The target was cytidine deaminase from Thermaceae.

Target sequence (possibly a single domain of the enzyme): MPETPQDVLELLQTLLQRAYAPYSRYSVAAVVRSKSGRLYGGVNVENAAYPLSRCAEQSAVLQMVSAGEREIAEVWVMSRGQRPATPCGGCRQVLIEFAPPSLPVHCLSSEGTALHITLGELLPYSFTRSYLEED

Starting nanobody (VHH), numbered sequentially rather than by an antibody scheme: QVKLQESGGGLVQPGGSLRLSCASSVPVSILFANGWYRQAPGKQRELVAGIDDFDITTYADSVKGRFTISRDDAKNTVFLQMNSLTTEDTAVYYCNAIKNERGPYNIYWGQGTQVTVSS

Predicted structure:
Amino acid sequence: MPETPQDVLELLQTLLQRAYAPYSRYSVAAVVRSKSGRLYGGVNVENAAYPLSRCAEQSAVLQMVSAGEREIAEVWVMSRGQRPATPCGGCRQVLIEFAPPSLPVHCLSSEGTALHITLGELLPYSFTRSYLEED
Amino acid sequence: QVKLQESGGGLVQPGGSLRLSCASSVPVSILFANGWYRQAPGKQRELVAGIDDFDITTYADSVKGRFTISRDDAKNTVFLQMNSLTTEDTAVYYCNAIKNERGPYNIYWGQGTQVTVSS
């Protein structure tokens, strides 16, 4: 399904206005749909100490897990501008903890362009729980 | 549960104006965001205008400068003022609301109101 539901787009556009990105000015919002069908949202929150910054995807996952759910069925990420940004490497690692590599990840720009891709395509050879169970 | 009821649609000549109302069964002040959408025959529903709980507004390019979204907390109502209407604005108009339900976001829709702009 290449088109994003209109209600998810509205939620992303609203959340995007709430991103805290004073240093990069690169605002990002994310929505995750849990396996039960519920929607959770988040925005990036930058820190002057850049390694302490938190991505929008992580923010959304934290809301989902805090509500008692641990399985992601679908993810949308929206960045401000004309070109959709993909999740950063750290955000990809956050997602793989709660989703299979087949997870649909929809990278959207606020101006309507899109890239539809799977988590496995974004994070090949990922470090997962299975590596901790080897050796 | 949020219930939404649109009103104010009808037939209008090109260049005319209409004001749509969306009455909410809950205070609009507890809603995360409200939106007006439209769907013309054979087309997909599209966002026309949105407003959030800080009164930040957004508009589709096709309606900028002609349409204004607003909220009235006292009346628990969201409005869409539509000016300088053209036949391209003919559609069923829907309001929606987004509410955070102590974690997840839920989205509620009205049943729609017809706007017809005819020469």

All structures and binding effects described here were inferred by computation, and none was observed experimentally.

The first candidate introduced Val28Ile and Ala33Gly into CDR1 of the starting nanobody, which served as the initial template. Val28 had no persistent contact with the target, and Ala33 only grazed Glu10 and Thr14 on a target helix. The pair was flagged as probably binding far more loosely than the template and was not retained. No reliable binding pose emerged. Glycine removes a methyl group and frees the backbone, which may have unsettled CDR1, but the two mutations could not be assessed separately.

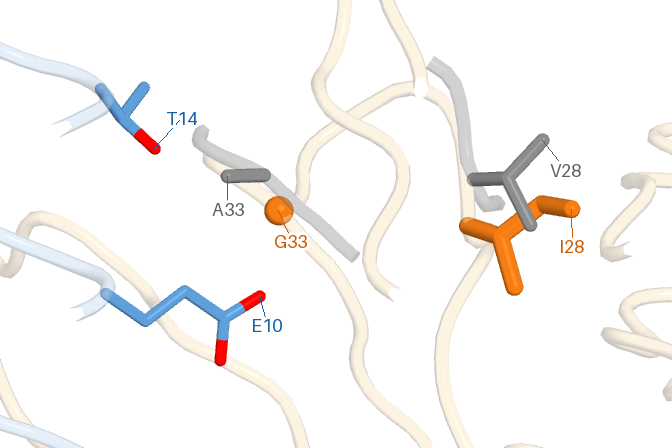
Ala33Gly and Val28Ile with target Glu10 and Thr14; in the close-ups, old side chains are gray, new ones orange and target residues blue. Throughout, dashed lines are the polar contacts of just the one model drawn; the text counts only contacts that most of the models share.

The second candidate carried Phe54Arg and Thr58Lys in CDR2, where neither original residue made a lasting target contact. Introduced into the template, these mutations produced a predicted gain in binding, and the candidate became the new template. Arg54 packed against target Arg18, although this brought like charges together, and Lys58 lay in marginal contact with target Glu10, Gln13 and Thr14. Binder Asp52 also gained packing against Thr14. The longer side chains may have extended the reach of CDR2 along the helix, with binder Asp52 and Asp53 offsetting the repulsion between the arginines. The gain could not be assigned to either mutation alone.

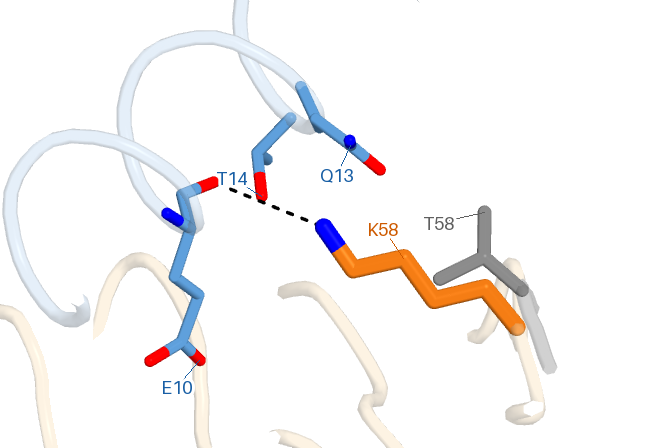
Thr58Lys with target Glu10, Gln13 and Thr14.

Phe32Glu and Asn34Ser were then combined in CDR1. Phe32 had rested against Leu11, Thr14, Leu15 and Arg18 of the target helix, whereas Asn34 only brushed Glu10. With both mutations present, the binder's hold on the target was expected to loosen greatly, and the template was kept. The complex could not be placed with confidence. Replacing an aromatic ring with a carboxylate would both remove packing and put a charge beside the target leucines, a plausible explanation, although Asn34Ser may also have contributed.

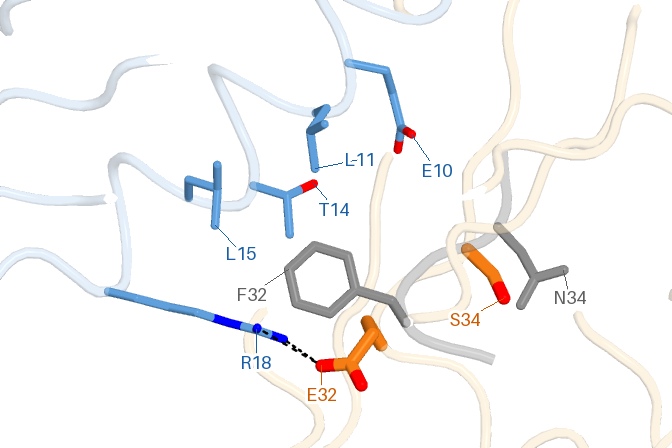
Phe32Glu and Asn34Ser with target Glu10, Leu11, Thr14, Leu15 and Arg18.

Asp52Thr altered a CDR2 residue that packed against target Thr14 and formed a salt bridge with Arg18. Modelling indicated a weaker interface, and the mutation was set aside. Thr52 preserved the Thr14 packing but, being neutral, could not maintain the salt bridge. Framework Trp109 gained a hydrogen bond and packing with target Asp7, which apparently did not compensate for the lost charge pairing.

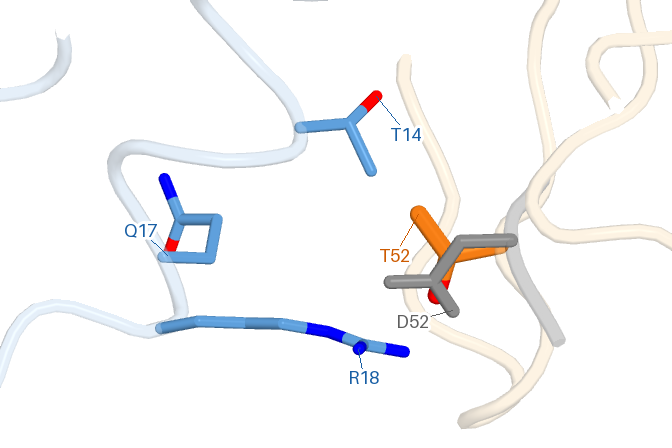
Asp52Thr with target Thr14, Gln17 and Arg18.

The next candidate paired Ile56Thr in CDR2 with Pro104Ala in CDR3. Ile56 was at the fringe of contact with target Gln17, and Pro104 lay against Arg38 and Tyr40 of a target strand. Introducing the two mutations raised the predicted affinity, and both were carried forward in the template. Each new residue kept the contacts of its predecessor. Elsewhere, binder Trp109 gained packing against target Asp7, while binder Arg45 lost a backbone hydrogen bond to Gln6. These changes did not clearly explain the improvement. Alanine may have let CDR3 settle more easily against the strand, or threonine may have better suited a largely exposed position.

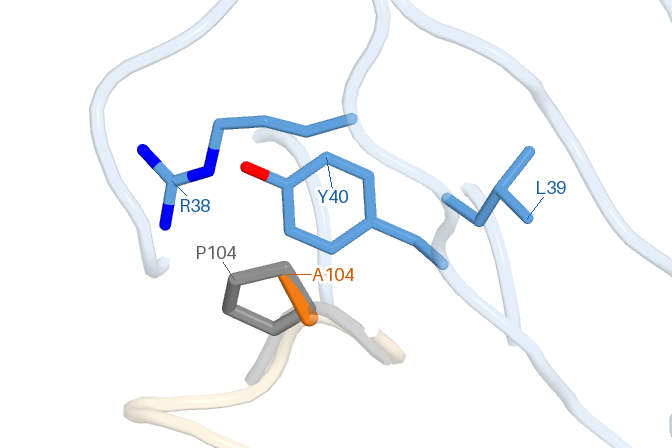
Pro104Ala with target Arg38, Leu39 and Tyr40.

Gly103Thr and Tyr105Arg were made together in CDR3. Gly103 had only glancing contact with target Leu39, Tyr40 and Gln63. Tyr105 packed against Leu11, Tyr40 and Gly41, and its backbone was hydrogen-bonded to that of Leu39, so it spanned the target's helix and strand. This candidate was judged likely to bind far more loosely than the template and was discarded. It yielded no dependable pose. A flexible, charged arginine is probably a poor substitute for a ring in this partly hydrophobic site, and threonine may have restricted a backbone conformation available to glycine. Either could have been responsible.

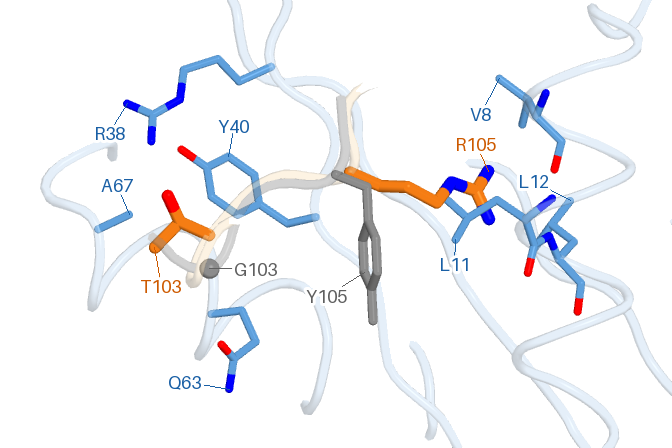
Tyr105Arg and Gly103Thr laid onto the template's pose, with target Val8, Leu11, Leu12, Arg38, Tyr40, Gln63 and Ala67.

Lys58Arg exchanged one basic CDR2 side chain for another. In the template at this stage, Lys58 formed a hydrogen bond with target Gln13. The mutation produced essentially no net change in computed binding, so lysine was retained. Arg58 packed against Gln13 in place of the hydrogen bond. The position seemed to accept either long, positively charged residue, with one modest interaction standing in for the other.

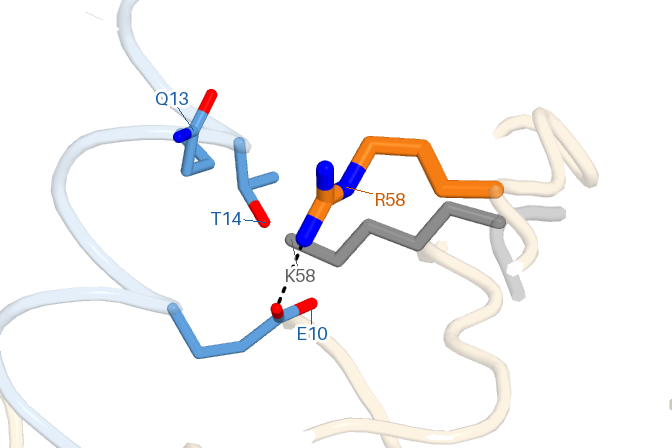
Lys58Arg with target Glu10, Gln13 and Thr14.

Ala33Leu changed the CDR1 residue whose methyl group scarcely reached target Glu10 and Thr14. With leucine present, the binder's hold was predicted to tighten substantially, and this candidate became the template. Leu33 packed against Glu10, and the surrounding contacts were reorganized. Framework Leu47 also packed against Glu10, binder Lys58 formed a salt bridge with it, and binder Ile107 gained packing against target Leu39. Binder Tyr37 lost its hydrogen bond and packing with Glu10, and binder Asn96 lost its hydrogen bond to the same residue. The larger side chain probably filled space that alanine had left empty. The result suggested that Glu10 was better served by nonpolar packing along its side chain and an opposite charge at its tip than by the earlier neutral hydrogen-bond partners.

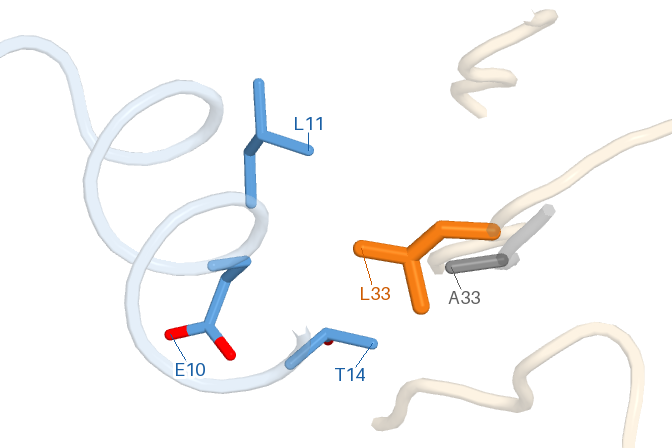
Ala33Leu with target Glu10, Leu11 and Thr14.

Tyr105Pro replaced the CDR3 tyrosine that contacted target Leu11, Tyr40 and Gly41 and shared a backbone hydrogen bond with Leu39. According to the model, the interface was severely weakened, and the mutation was rejected. No credible pose was obtained. Proline lacks both the aromatic ring and a backbone amide hydrogen, and it constrains the chain, so it could have disrupted the packing and the strand pairing at once. Both substitutions tried at this position removed the ring, consistent with a need for aromatic packing here.

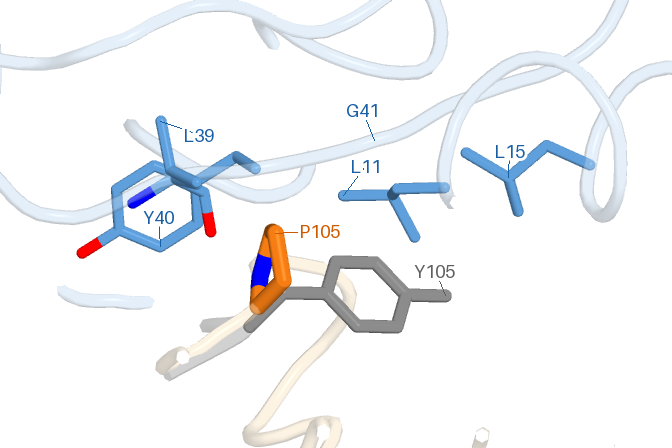
Tyr105Pro laid onto the template's pose, with target Leu11, Leu15, Leu39, Tyr40 and Gly41.

Phe32Leu and Leu33Val affected adjacent CDR1 residues. In the template, Phe32 packed against target Leu11, Thr14 and Arg18, and Leu33 against Glu10. Introducing the pair sharply lowered the predicted affinity, and neither mutation was kept. Leu32 retained only the Thr14 contact, while Val33 touched Glu10 and Thr14. Binder Lys58 gained a hydrogen bond to Gln13, but binder Arg54 no longer packed against Arg18. Because both replacements were hydrophobic, the result suggested that size and shape also mattered, with leucine unable to cover the stretch of helix spanned by the phenyl ring. The share due to Val33 was not resolved.

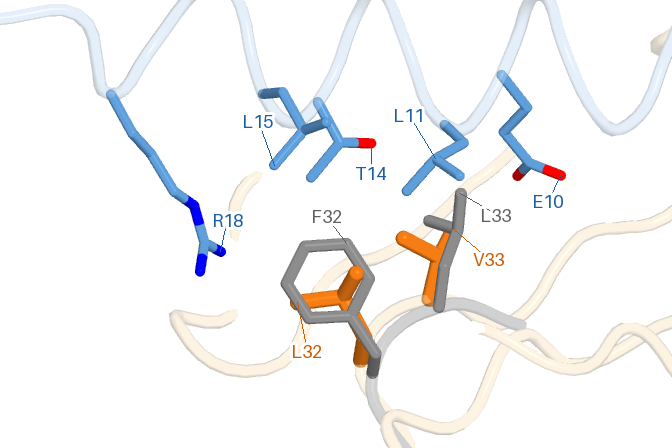
Phe32Leu and Leu33Val with target Glu10, Leu11, Thr14, Leu15 and Arg18.

Leu33Val was next combined with Lys99Leu in CDR3. Leu33 had packed against target Glu10, and Lys99 had no stable target contact. The combination was flagged as a probable looser binder, and the template remained unchanged. Val33 now packed against Thr14 instead of Glu10, and Leu99 stayed out of the interface. The shorter, β-branched valine may have filled the space beside Glu10 less well than leucine, although an indirect effect of Leu99 could not be excluded. The loss was smaller than in the preceding candidate, in keeping with an additional cost of replacing Phe32.

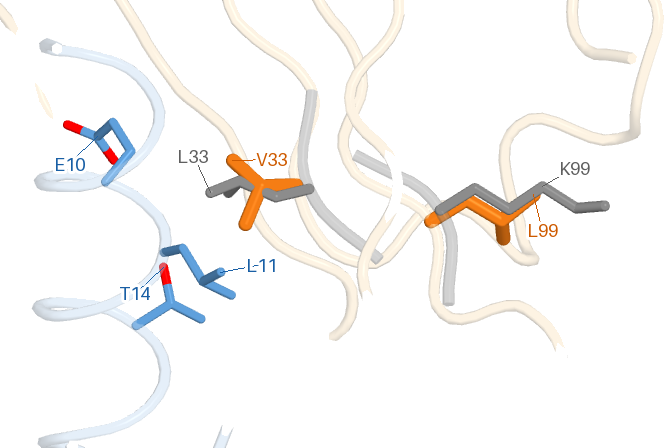
Leu33Val and Lys99Leu with target Glu10, Leu11 and Thr14.

Asp52Tyr placed an aromatic residue at the CDR2 position that formed a salt bridge with target Arg18. In the template, this mutation produced a large loss in computed binding and was not adopted. The model could not settle on a bound arrangement. Tyrosine removed the negative charge, as threonine had, and its bulk may also have crowded the helix or the neighbouring binder residues.

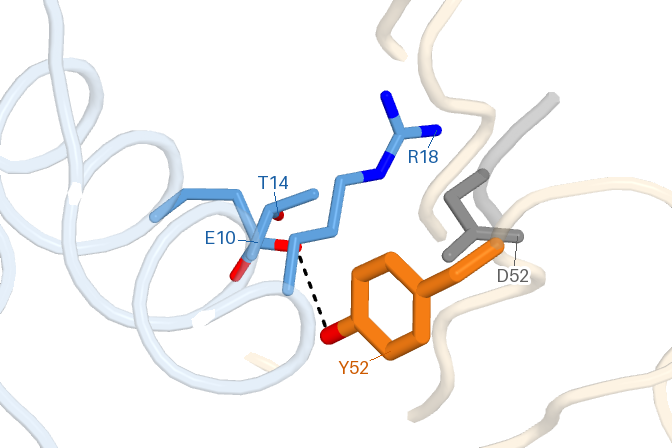
Asp52Tyr with target Glu10, Thr14 and Arg18.

Asp52Met replaced the same partner of target Arg18 with a flexible, nonpolar side chain. With methionine present, the hold on the target was expected to loosen markedly, and aspartate was again retained. Met52 packed against Thr14, but the salt bridge was gone, and binder Arg54 lost both its packing against Arg18 and its proximity to that charge. All the neutral replacements at position 52 had therefore fared poorly, the larger ones most of all. A compact carboxylate probably served both to engage Arg18 and to make the nearby Arg54 tolerable.

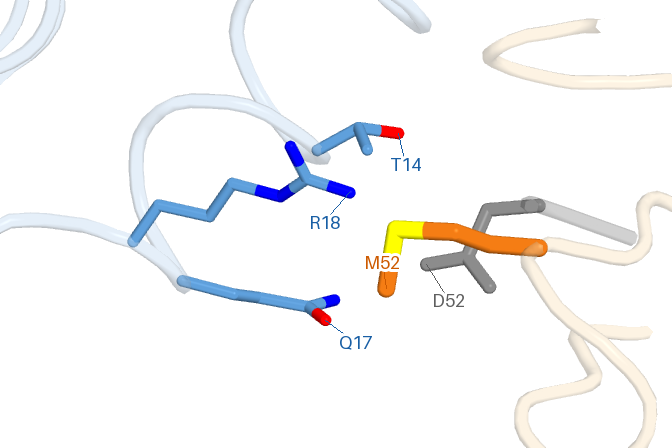
Asp52Met with target Thr14, Gln17 and Arg18.

Ile98Val and Arg102Ile were introduced together in CDR3. Ile98 made only slight contact with target Asp7 and Leu11, and Arg102 with Ala67. The model indicated that the pair weakened the interface, and it was not carried forward. Val98 still grazed Leu11 but no longer reached Asp7, while Ile102 remained in marginal contact with Ala67. Such small differences offered little explanation. Reduced filling at position 98 or the loss of charge at position 102 may have contributed.

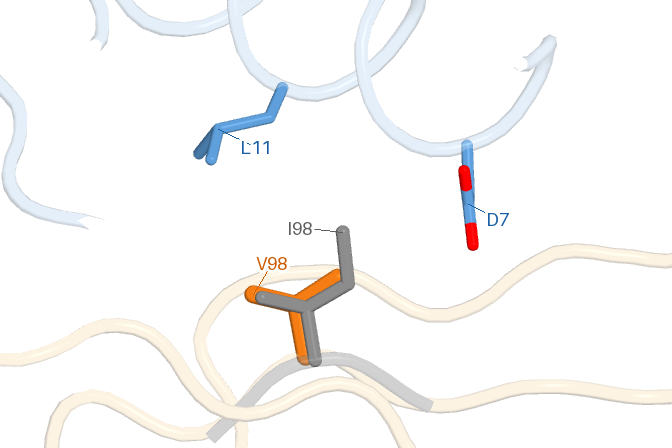
Ile98Val with target Asp7 and Leu11.

Ile107Trp enlarged a CDR3 residue that packed against target Asp7 and Leu39. Introducing it lowered the predicted affinity, and isoleucine was kept. Trp107 maintained both contacts and also reached Leu11, while binder Arg45 gained a salt bridge with Asp7. However, framework Trp109 lost its hydrogen bond and packing with Asp7. The bulky indole may have displaced this neighbour, so that the added contacts came at the expense of a better-fitting arrangement.

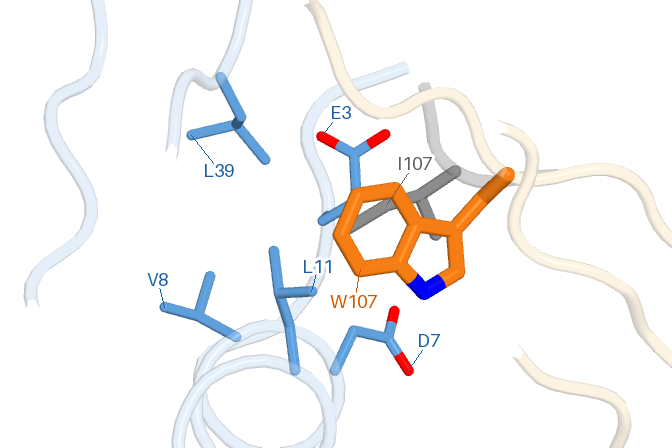
Ile107Trp with target Glu3, Asp7, Val8, Leu11 and Leu39.

The best design overall was the template established by Ala33Leu, which also carried Phe54Arg, Ile56Thr, Thr58Lys and Pro104Ala. It was predicted to bind far better than the starting nanobody, and its interface was modelled with confidence.

Final sequence: QVKLQESGGGLVQPGGSLRLSCASSVPVSILFLNGWYRQAPGKQRELVAGIDDRDTTKYADSVKGRFTISRDDAKNTVFLQMNSLTTEDTAVYYCNAIKNERGAYNIYWGQGTQVTVSS

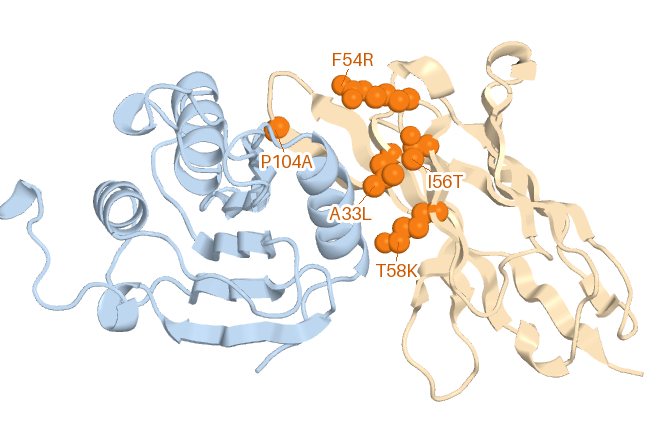
The whole final complex, with the target in pale blue, the binder in pale orange and the side chains that differ from the starting design as orange spheres.

Taken together, the predictions favored a binder that covered the target helix from Gln6 to Arg18 and paired with the strand from Arg38 to Gly41. On the helix, they favored an aromatic ring at binder position 32 over Leu11, Thr14 and Arg18, and leucine at position 33 against Glu10, the single mutation with the largest predicted gain. Target Glu10 was further engaged by binder Leu47 and Lys58, and arginine had done about as well at position 58 in an earlier template. Target Arg18 was best met by a compact acidic residue at position 52, alongside Asp53 and the packing of Arg54.

On the strand, the predictions favored tyrosine at binder position 105, with its ring against target Leu11, Tyr40 and Gly41 and its backbone bonded to Leu39. Alanine at position 104 was sufficient to contact Arg38 and Tyr40. A medium-sized hydrophobic residue at position 107 covered Asp7 and Leu39 while leaving room for binder Trp109 at Asp7, and binder Tyr37 and Leu47 covered Gln6.

The predictions disfavored neutral residues at position 52, especially bulky ones, as well as proline at 105 and tryptophan at 107. Candidates with glutamate or leucine at 32, glycine or valine at 33, or arginine at 105 also fared poorly, although each carried a second mutation.